# Nanobody variants against acetaldehyde dehydrogenase

The target is acetaldehyde dehydrogenase, or possibly one domain of it.

Target sequence: MVDTVIATPEAEALIQRLIAQHGPVMFFLSGGCCEGSAPNCYPRGEFVVGPADILLGQIAASPFYISRSQYEFSKHTQLIIDVVPGRGGMFSLEGPEGYSFHLRSRLFTDEEIAELFP

Starting nanobody: EVQLLESGGGEVQPGGSLRLSCAASGFSVSSDFMSWYRQAPGKQREWVSVINDKGSIYYAESVKGRFTISRDNAKNTLYLQMSSLRAEDTAVYYCAKIDPGPVPSSPTYWGQGTLVTVKP

Computed backbone of the complex, before any changes:
């Protein structure tokens, strides 16, 4: 019921456009320094998801994976995917559009935590 | 004014076929990215297929080989031919117009949907 990852309407529109241009896509958020690891958007099937990576959820009809280490760091927060003007990550599909995916988060409420981690 | 009107939904037996139509007005279906999405009760909206302004076509893996997207420029209409239907194809199907221009200057436009029910 509670979504672990969501996208803003602006991010959804960009993702729909990327799907129209490239076909099915996927997202990957790796561990990094605490300043703004942003998810990368890849064509589905071109990025190899490792055995420790976690399918966190789905945004704009596309799977969102997260590394184990980043999951352990952020598992009590809802991830919110936005877009801002920018160049995007290296090899991420959104860069040629003039945008970058941008990660925000909020803490889950106590009720949401109880639902997610019974 | 952009308008999208889906039709052709209904009840069908497993293994059956339906053709969905999306009549467009206010723009040309050949100039934009045209897509089908679907949403089953209690589930997130799922992408089904797209045909872009250059004529490239993509399908979701779950429908590949069973569904065919097409458009008729003279009628300004997008189609989804569905065959070998399964119970999991039961959903409201939406036509979408996706502007090839920059986000956020042009939103995705959605129709109101047409229901497809594949009886168990």
């Amino acid at each position: 019921m509670v979504d672990t990852v969501i996208a803003t309407p602006e991010a959804e529109a960009l993702i729909q456009r990327l799907i129209a241009q490239h076909g099915p896509v996927m997202f990957f958020l790796s561990g990094g320094c605490c300043e703004g690891s942003a998810p990368n958007c890849y064509p589905r099937g071109e990025f190899v998801v490792g055995p420790a990576d976690i399918l966190l959820g789905q945004i704009a009809a596309s799977p969102f994976y997260i590394s184990r280490s980043q999951y352990e760091f952020s598992k009590h927060t809802q991830l919110i995917i936005d877009v801002v003007p920018g160049r995007g990550g290296m090899f991420s599909l959104e860069g040629p559009e003039g945008y970058s995916f941008h990660l925000r988060s909020r803490l889950f409420t106590d009720e949401e935590i109880a639902e997610l981690f019974p | 004014e952009v308008q999208l009107l889906e039709s052709g939904g209904g009840e069908v037996q497993p293994g059956g076929s339906l053709r969905l139509s999306c009549a467009a007005s206010g723009f040309s279906v050949s100039s934009d990215f045209m897509s089908w999405y679907r949403q089953a009760p209690g589930k997130q909206r799922e992408w089904v297929s797209v045909i872009n302004d250059k004529g490239s076509i993509y399908y979701a893996e779950s429908v590949k080989g069973r569904f065919t997207i097409s458009r008729d420029n003279a009628k300004n209409t997008l189609y989804l031919q569905m065959s070998s239907l399964r119970a999991e194809d039961t959903a409201v199907y939406y036509c979408a117009k996706i502007d090839p221009g920059p986000v956020p200057s042009s939103p995705t436009y959605w129709g109101q949907g047409t229901l497809v029910t594949v009886k168990p």

The site centres on a target helix from E10 to H22, followed by G23 and P24 in a loop, with Q58 and Y99 on nearby strands. Numbering is sequential along each chain and follows no antibody scheme.

All structures and binding changes here are computed predictions, not measurements. Each mutant is built on the running best and compared with it, and its swaps carry forward only if it takes over.

## 1. P100→Y

Binder P100, in CDR3, only grazes target R17. With tyrosine there, the mutant is predicted to bind far worse than the start. It has no reliable pose, perhaps because the large ring crowds the loop against the helix.

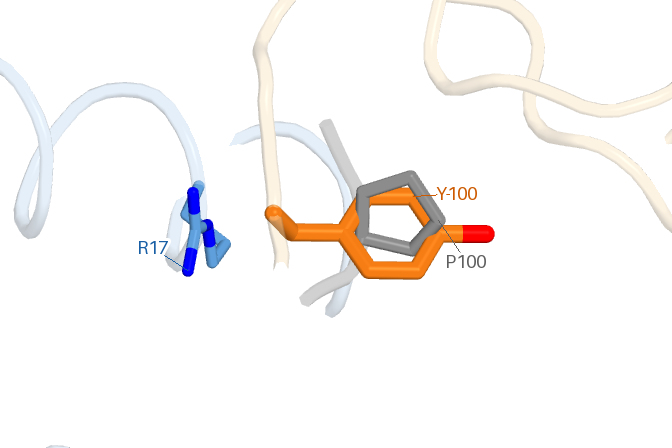
P100→Y overlaid on the earlier pose near target R17, with the old side chain gray, the new one orange and the target blue. Throughout, dashed lines are the polar contacts of just the one model drawn; the text goes by what most predictions agree on, which may be fewer bonds.

## 2. P100→T

Threonine replaces the same proline at the edge of target R17. This mutant is predicted to bind better and becomes the running best. T100 also just brushes R17, so that contact does not explain the gain. A small residue free of proline's backbone constraint may let CDR3 settle more easily.

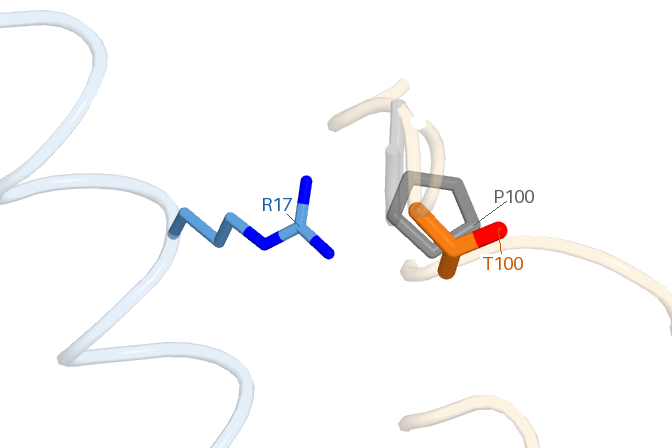
P100→T beside target R17.

## 3. N52→Y and V103→Q

Binder N52, in CDR2, hydrogen-bonds to the backbone of target A20. V103, in CDR3, lies against target L14, R17 and Y99, with a backbone hydrogen bond to Y99. Predicted binding is far worse after both swaps, and no convincing pose emerges. Losing the small amide at 52, the nonpolar contact at 103, or both could be responsible.

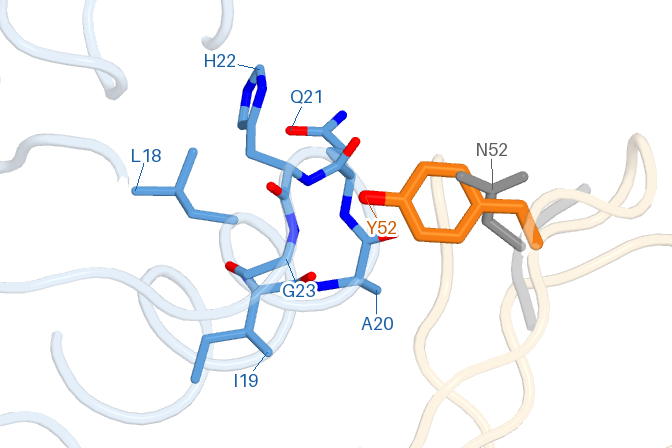
N52→Y overlaid on the earlier pose, with target L18 through G23.

## 4. I98→K

Binder I98, in CDR3, rests on target Q16 and R17. The lysine mutant is predicted to bind far worse and cannot be placed with confidence. The swap probably gives up branched, nonpolar packing while bringing a positive charge close to the arginine.

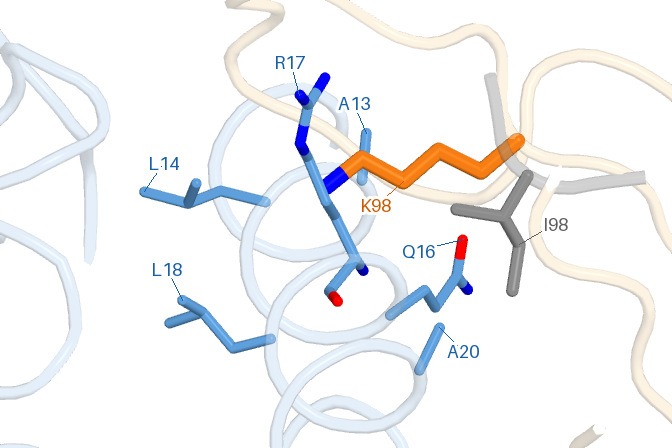
I98→K overlaid on the earlier pose, near target A13, Q16, R17 and A20.

## 5. V50→I and G101→N

In the binder, CDR2's V50 touches target A20, and CDR3's G101 makes a backbone hydrogen bond to target R17. The double mutant is predicted to bind far worse.

Both contacts survive, and binder P104 now meets target V83. However, binder V103 loses its packing and hydrogen bond with target Y99, and framework Q44 loses its bond to target Q58. Added bulk at either swapped position may disturb these outlying contacts.

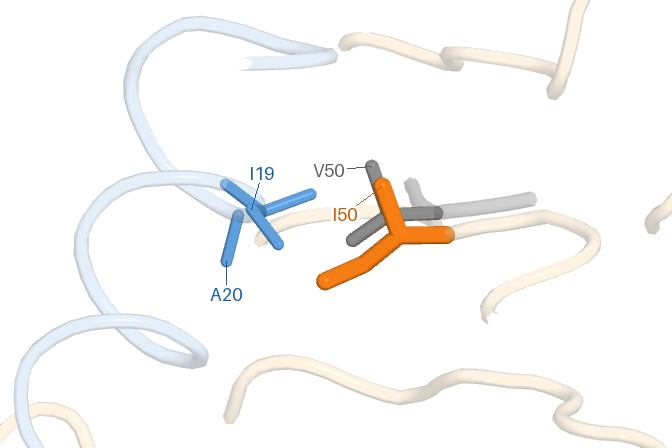
V50→I beside target I19 and A20.

## 6. Y58→S

Binder Y58, in CDR2, covers target H22 and G23 at the end of the helix. With serine, the nanobody is predicted to bind far worse. Its pose is uncertain, but serine is probably too short to replace the ring's broad surface.

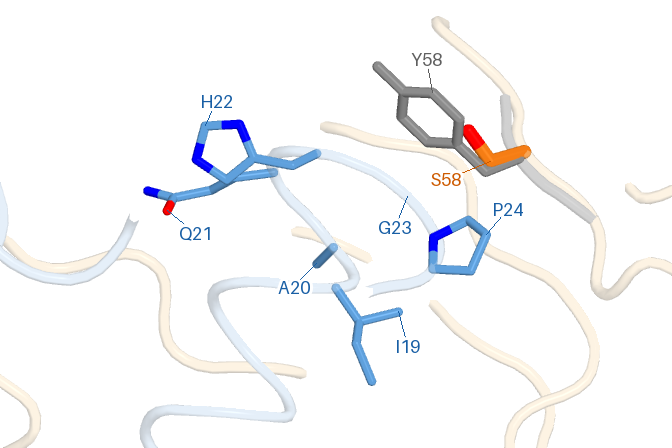
Y58→S overlaid on the earlier pose, with target I19 through P24.

## 7. Y58→L

Leucine takes the place of the same binder ring over target H22 and G23. The prediction is again far worse binding, with no dependable pose. Nonpolar bulk alone seems insufficient, and a flat ring may fit better against the backbone that glycine leaves exposed.

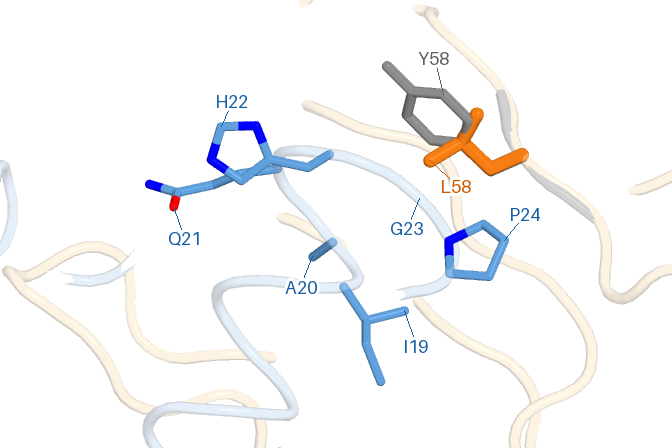
Y58→L overlaid on the earlier pose, with target I19 through P24.

## 8. D99→N

Binder D99, in CDR3, has a backbone hydrogen bond to target R17. The asparagine mutant is predicted to bind better, so N99 joins T100 in the running best. The bond is unchanged and offers no explanation. Removing a negative charge while keeping the side chain's shape may suit the loop's bound conformation.

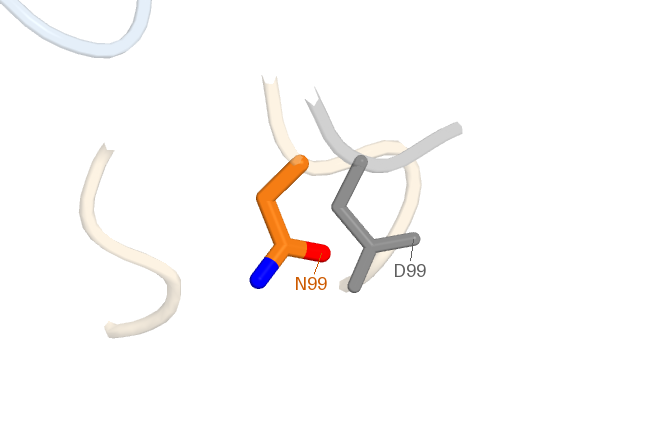
D99→N, with no target residue close enough to be drawn.

## 9. F33→K

Binder F33, in CDR1, sits against target A20 and Q21. Swapping in lysine makes predicted binding far worse and leaves no trustworthy pose. Burying a charge against the alanine's methyl group is likely to be costly.

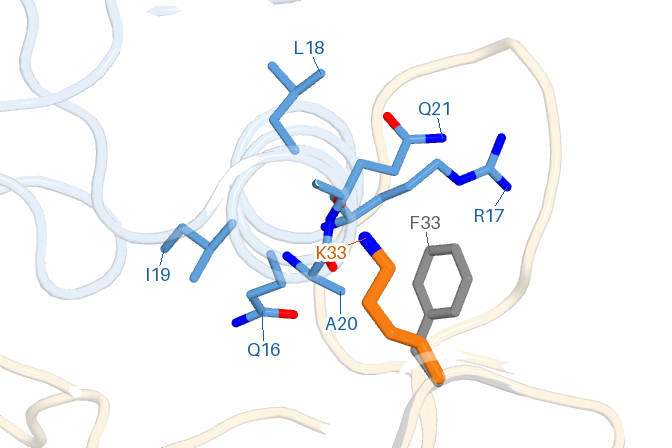
F33→K overlaid on the earlier pose, with target Q16 through Q21.

## 10. F33→P and T100→P

Prolines replace binder F33, which contacts target A20 and Q21, and binder T100, which skims target R17. This mutant is predicted to bind far worse.

The pose shifts: P33 meets target P118, P100 has no lasting contact, and binder N99 loses its bond to R17. Undoing the earlier gain at 100 may contribute, though this mutant cannot separate the two swaps.

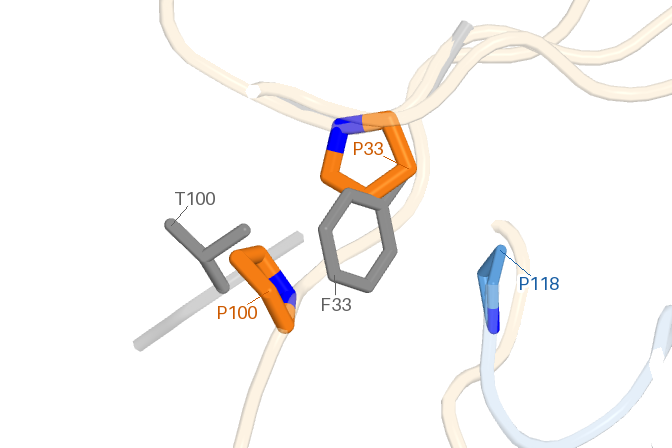
F33→P and T100→P with target P118, the old binder overlaid on the new pose.

## 11. Y58→T and V103→M

In the running best, binder Y58 covers target H22 and G23 and hydrogen-bonds to the backbone of Q21. Binder V103 contacts target L14 and Y99, with a backbone bond to the latter. Together the swaps give far worse predicted binding and no settled pose. Loss of the ring fits the other results at 58, leaving methionine's effect unknown.

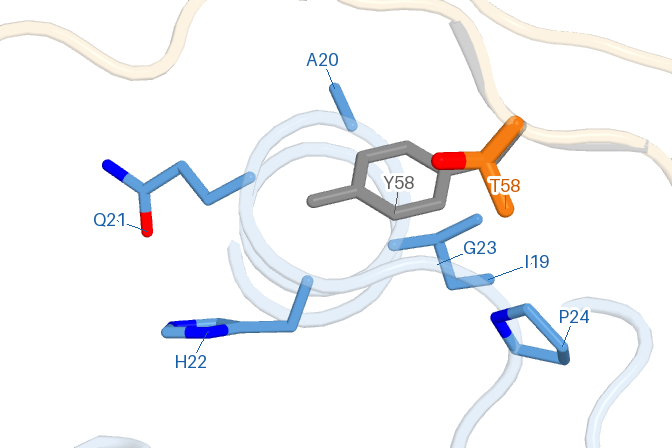
Y58→T overlaid on the earlier pose, with target I19 through P24.

## 12. N52→F

Phenylalanine replaces the binder amide that bonds to the backbone of target A20. The mutant is predicted to bind far worse, and its placement is unresolved. The ring cannot supply that hydrogen bond and may be too large for the space at the helix end.

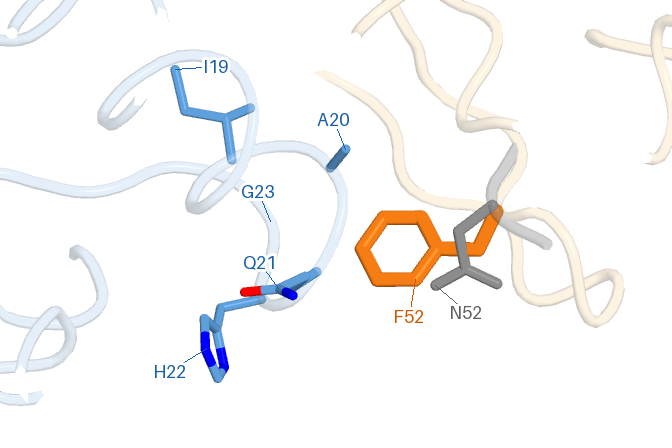
N52→F overlaid on the earlier pose, with target I19 through G23.

## 13. P102→L

Binder P102, in CDR3, lightly touches target R17 and Y99. The leucine version is predicted to bind far worse. L102 still grazes R17, but binder N99 loses its backbone bond to that arginine. This suggests that the proline matters mainly for shaping the loop.

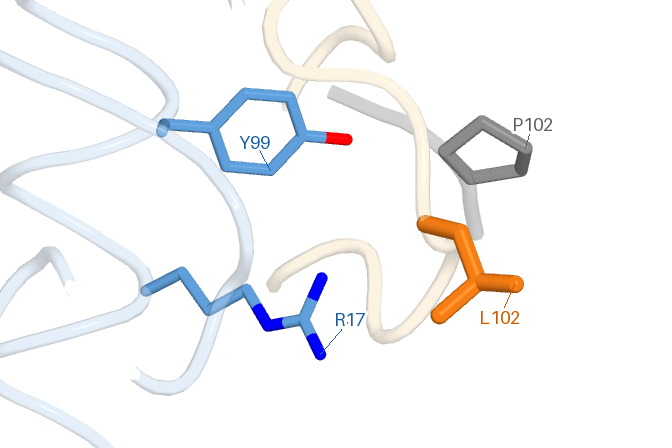
P102→L beside target R17 and Y99.

## 14. F33→E and N99→D

Acidic residues replace binder F33, on target A20 and Q21, and binder N99, which has a backbone bond to target R17. Binding is predicted to be far worse, with no credible pose. A buried charge at 33 and the return of the less favored aspartate could each play a part.

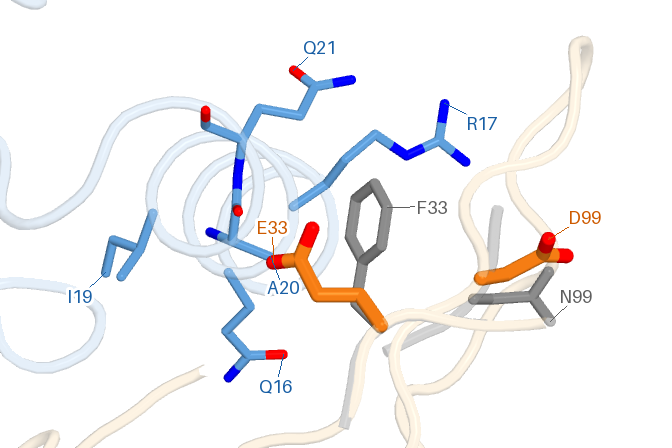
F33→E and N99→D overlaid on the earlier pose, near target R17, A20 and Q21.

## 15. S28→T and F33→P

Both swaps lie in CDR1, where S28 has no consistent target contact and F33 leans on target A20 and Q21. The mutant is predicted to bind better and takes over as the running best.

T28 likewise makes no steady contact, P33 keeps the one with A20, and binder S106 gains a backbone hydrogen bond to target R17. A compact nonpolar ring evidently can serve at 33, although neither swap can be credited alone. The contrast with mutant 10 suggests that P33 depends on its context.

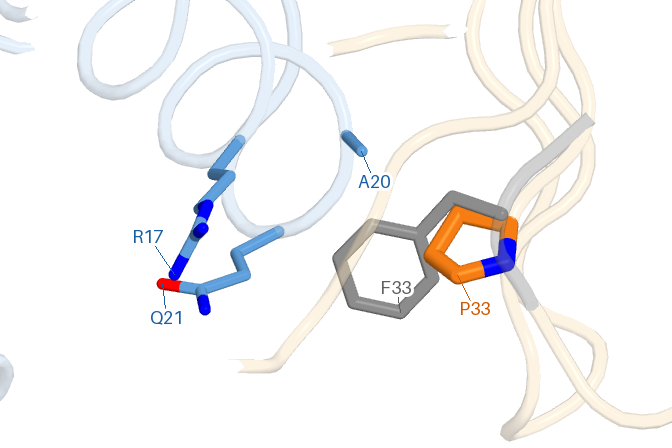
F33→P beside target R17, A20 and Q21.

## 16. V50→L and N52→L

Binder V50 touches target A20, and binder N52 bonds to that alanine's backbone. With leucine at both positions, the nanobody is predicted to bind far worse. No firm pose is found. Crowding and the loss of the amide's hydrogen bond are both plausible causes.

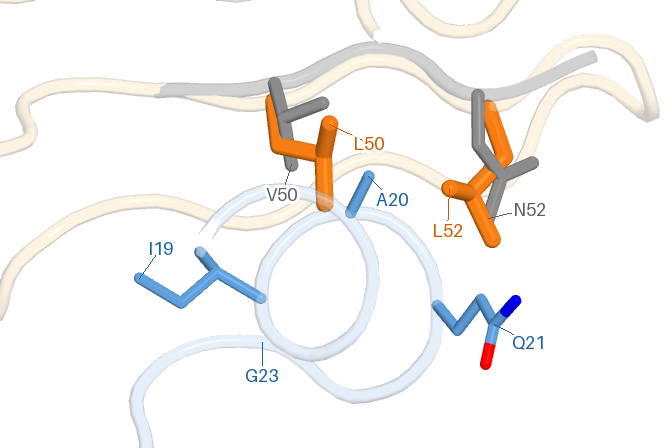
V50→L and N52→L overlaid on the earlier pose, near target I19, A20, Q21 and G23.

## 17. S106→D

Binder S106, in CDR3, makes a backbone hydrogen bond to target R17. The aspartate mutant is predicted to bind about as well, and the running best stays.

D106 gives up that bond and merely brushes target A13. Binder V103 loses target E10 and L14 and its bond to Y99, while binder P104 settles against target R17, E97 and Y99. The gains appear to offset the losses.

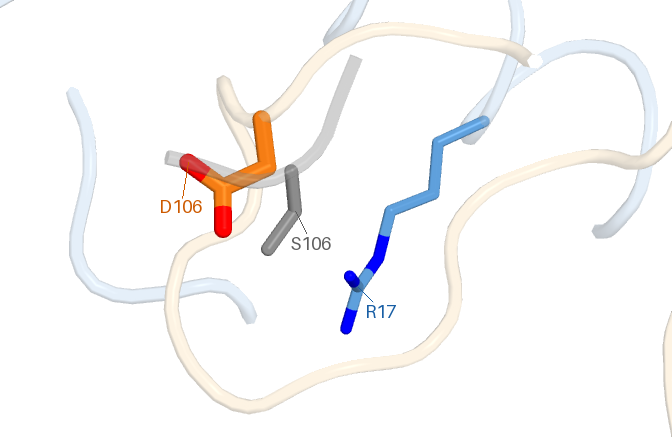
S106→D beside target R17.

## 18. V103→R

Binder V103 nestles among target E10, L14 and Y99, with a backbone bond to Y99. Arginine leaves predicted binding essentially unchanged and is not carried forward.

R103 only skims target R17 and Y99, and binder N99 and S106 lose their bonds to R17. Binder P104 again picks up target R17, E97 and Y99, which may compensate.

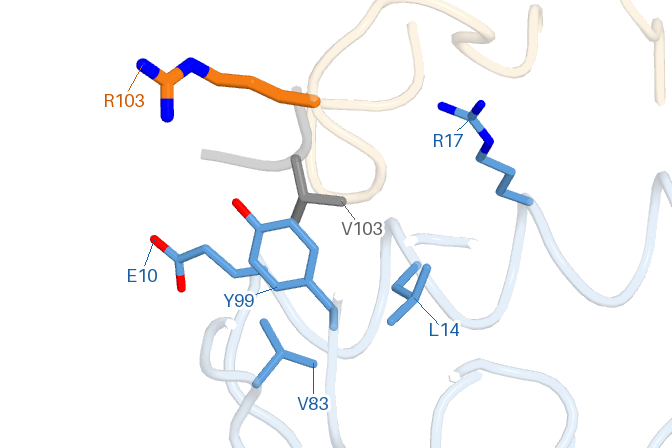
V103→R with target E10, L14, R17, V83 and Y99.

## The best design and what the target wants

Mutant 15 is the best overall. It carries S28→T, F33→P, D99→N and P100→T, has a confidently modelled interface, and is predicted to bind far better than the start.

Final nanobody: EVQLLESGGGEVQPGGSLRLSCAASGFTVSSDPMSWYRQAPGKQREWVSVINDKGSIYYAESVKGRFTISRDNAKNTLYLQMSSLRAEDTAVYYCAKINTGPVPSSPTYWGQGTLVTVKP

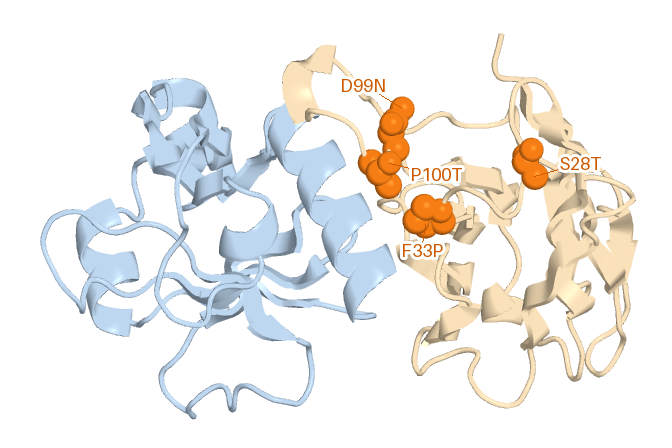
The final complex, with the target pale blue, the binder pale orange and side chains that differ from the start as orange spheres.

The predictions favor compact nonpolar side chains around target A20, supplied by binder P33, V50 and I98, the last also covering target Q16 and R17. At the helix end, they favor a small hydrogen-bonding amide at binder 52 and a tyrosine ring at 58. The framework extends the interface: W47 lies on target I19 and P24, W110 on target Q16 and Y37 on target A61, while Q44 and R45 bond to target Q58.

In CDR3, loop shape seems to count most. Target R17 is held by backbone hydrogen bonds from binder N99, G101 and S106, and target Q16 bonds to binder T108. The favored loop has neutral asparagine at 99, threonine at 100 and proline at 102. Positions 103 and 106 each tolerate a charged swap, without predicted gain.

The predictions argue against charge at binder 33 or 98, large rings at 52 or 100, and losing the ring at 58 or the proline at 102. Larger residues at 50 and 101 also look risky, though they appear only in double mutants.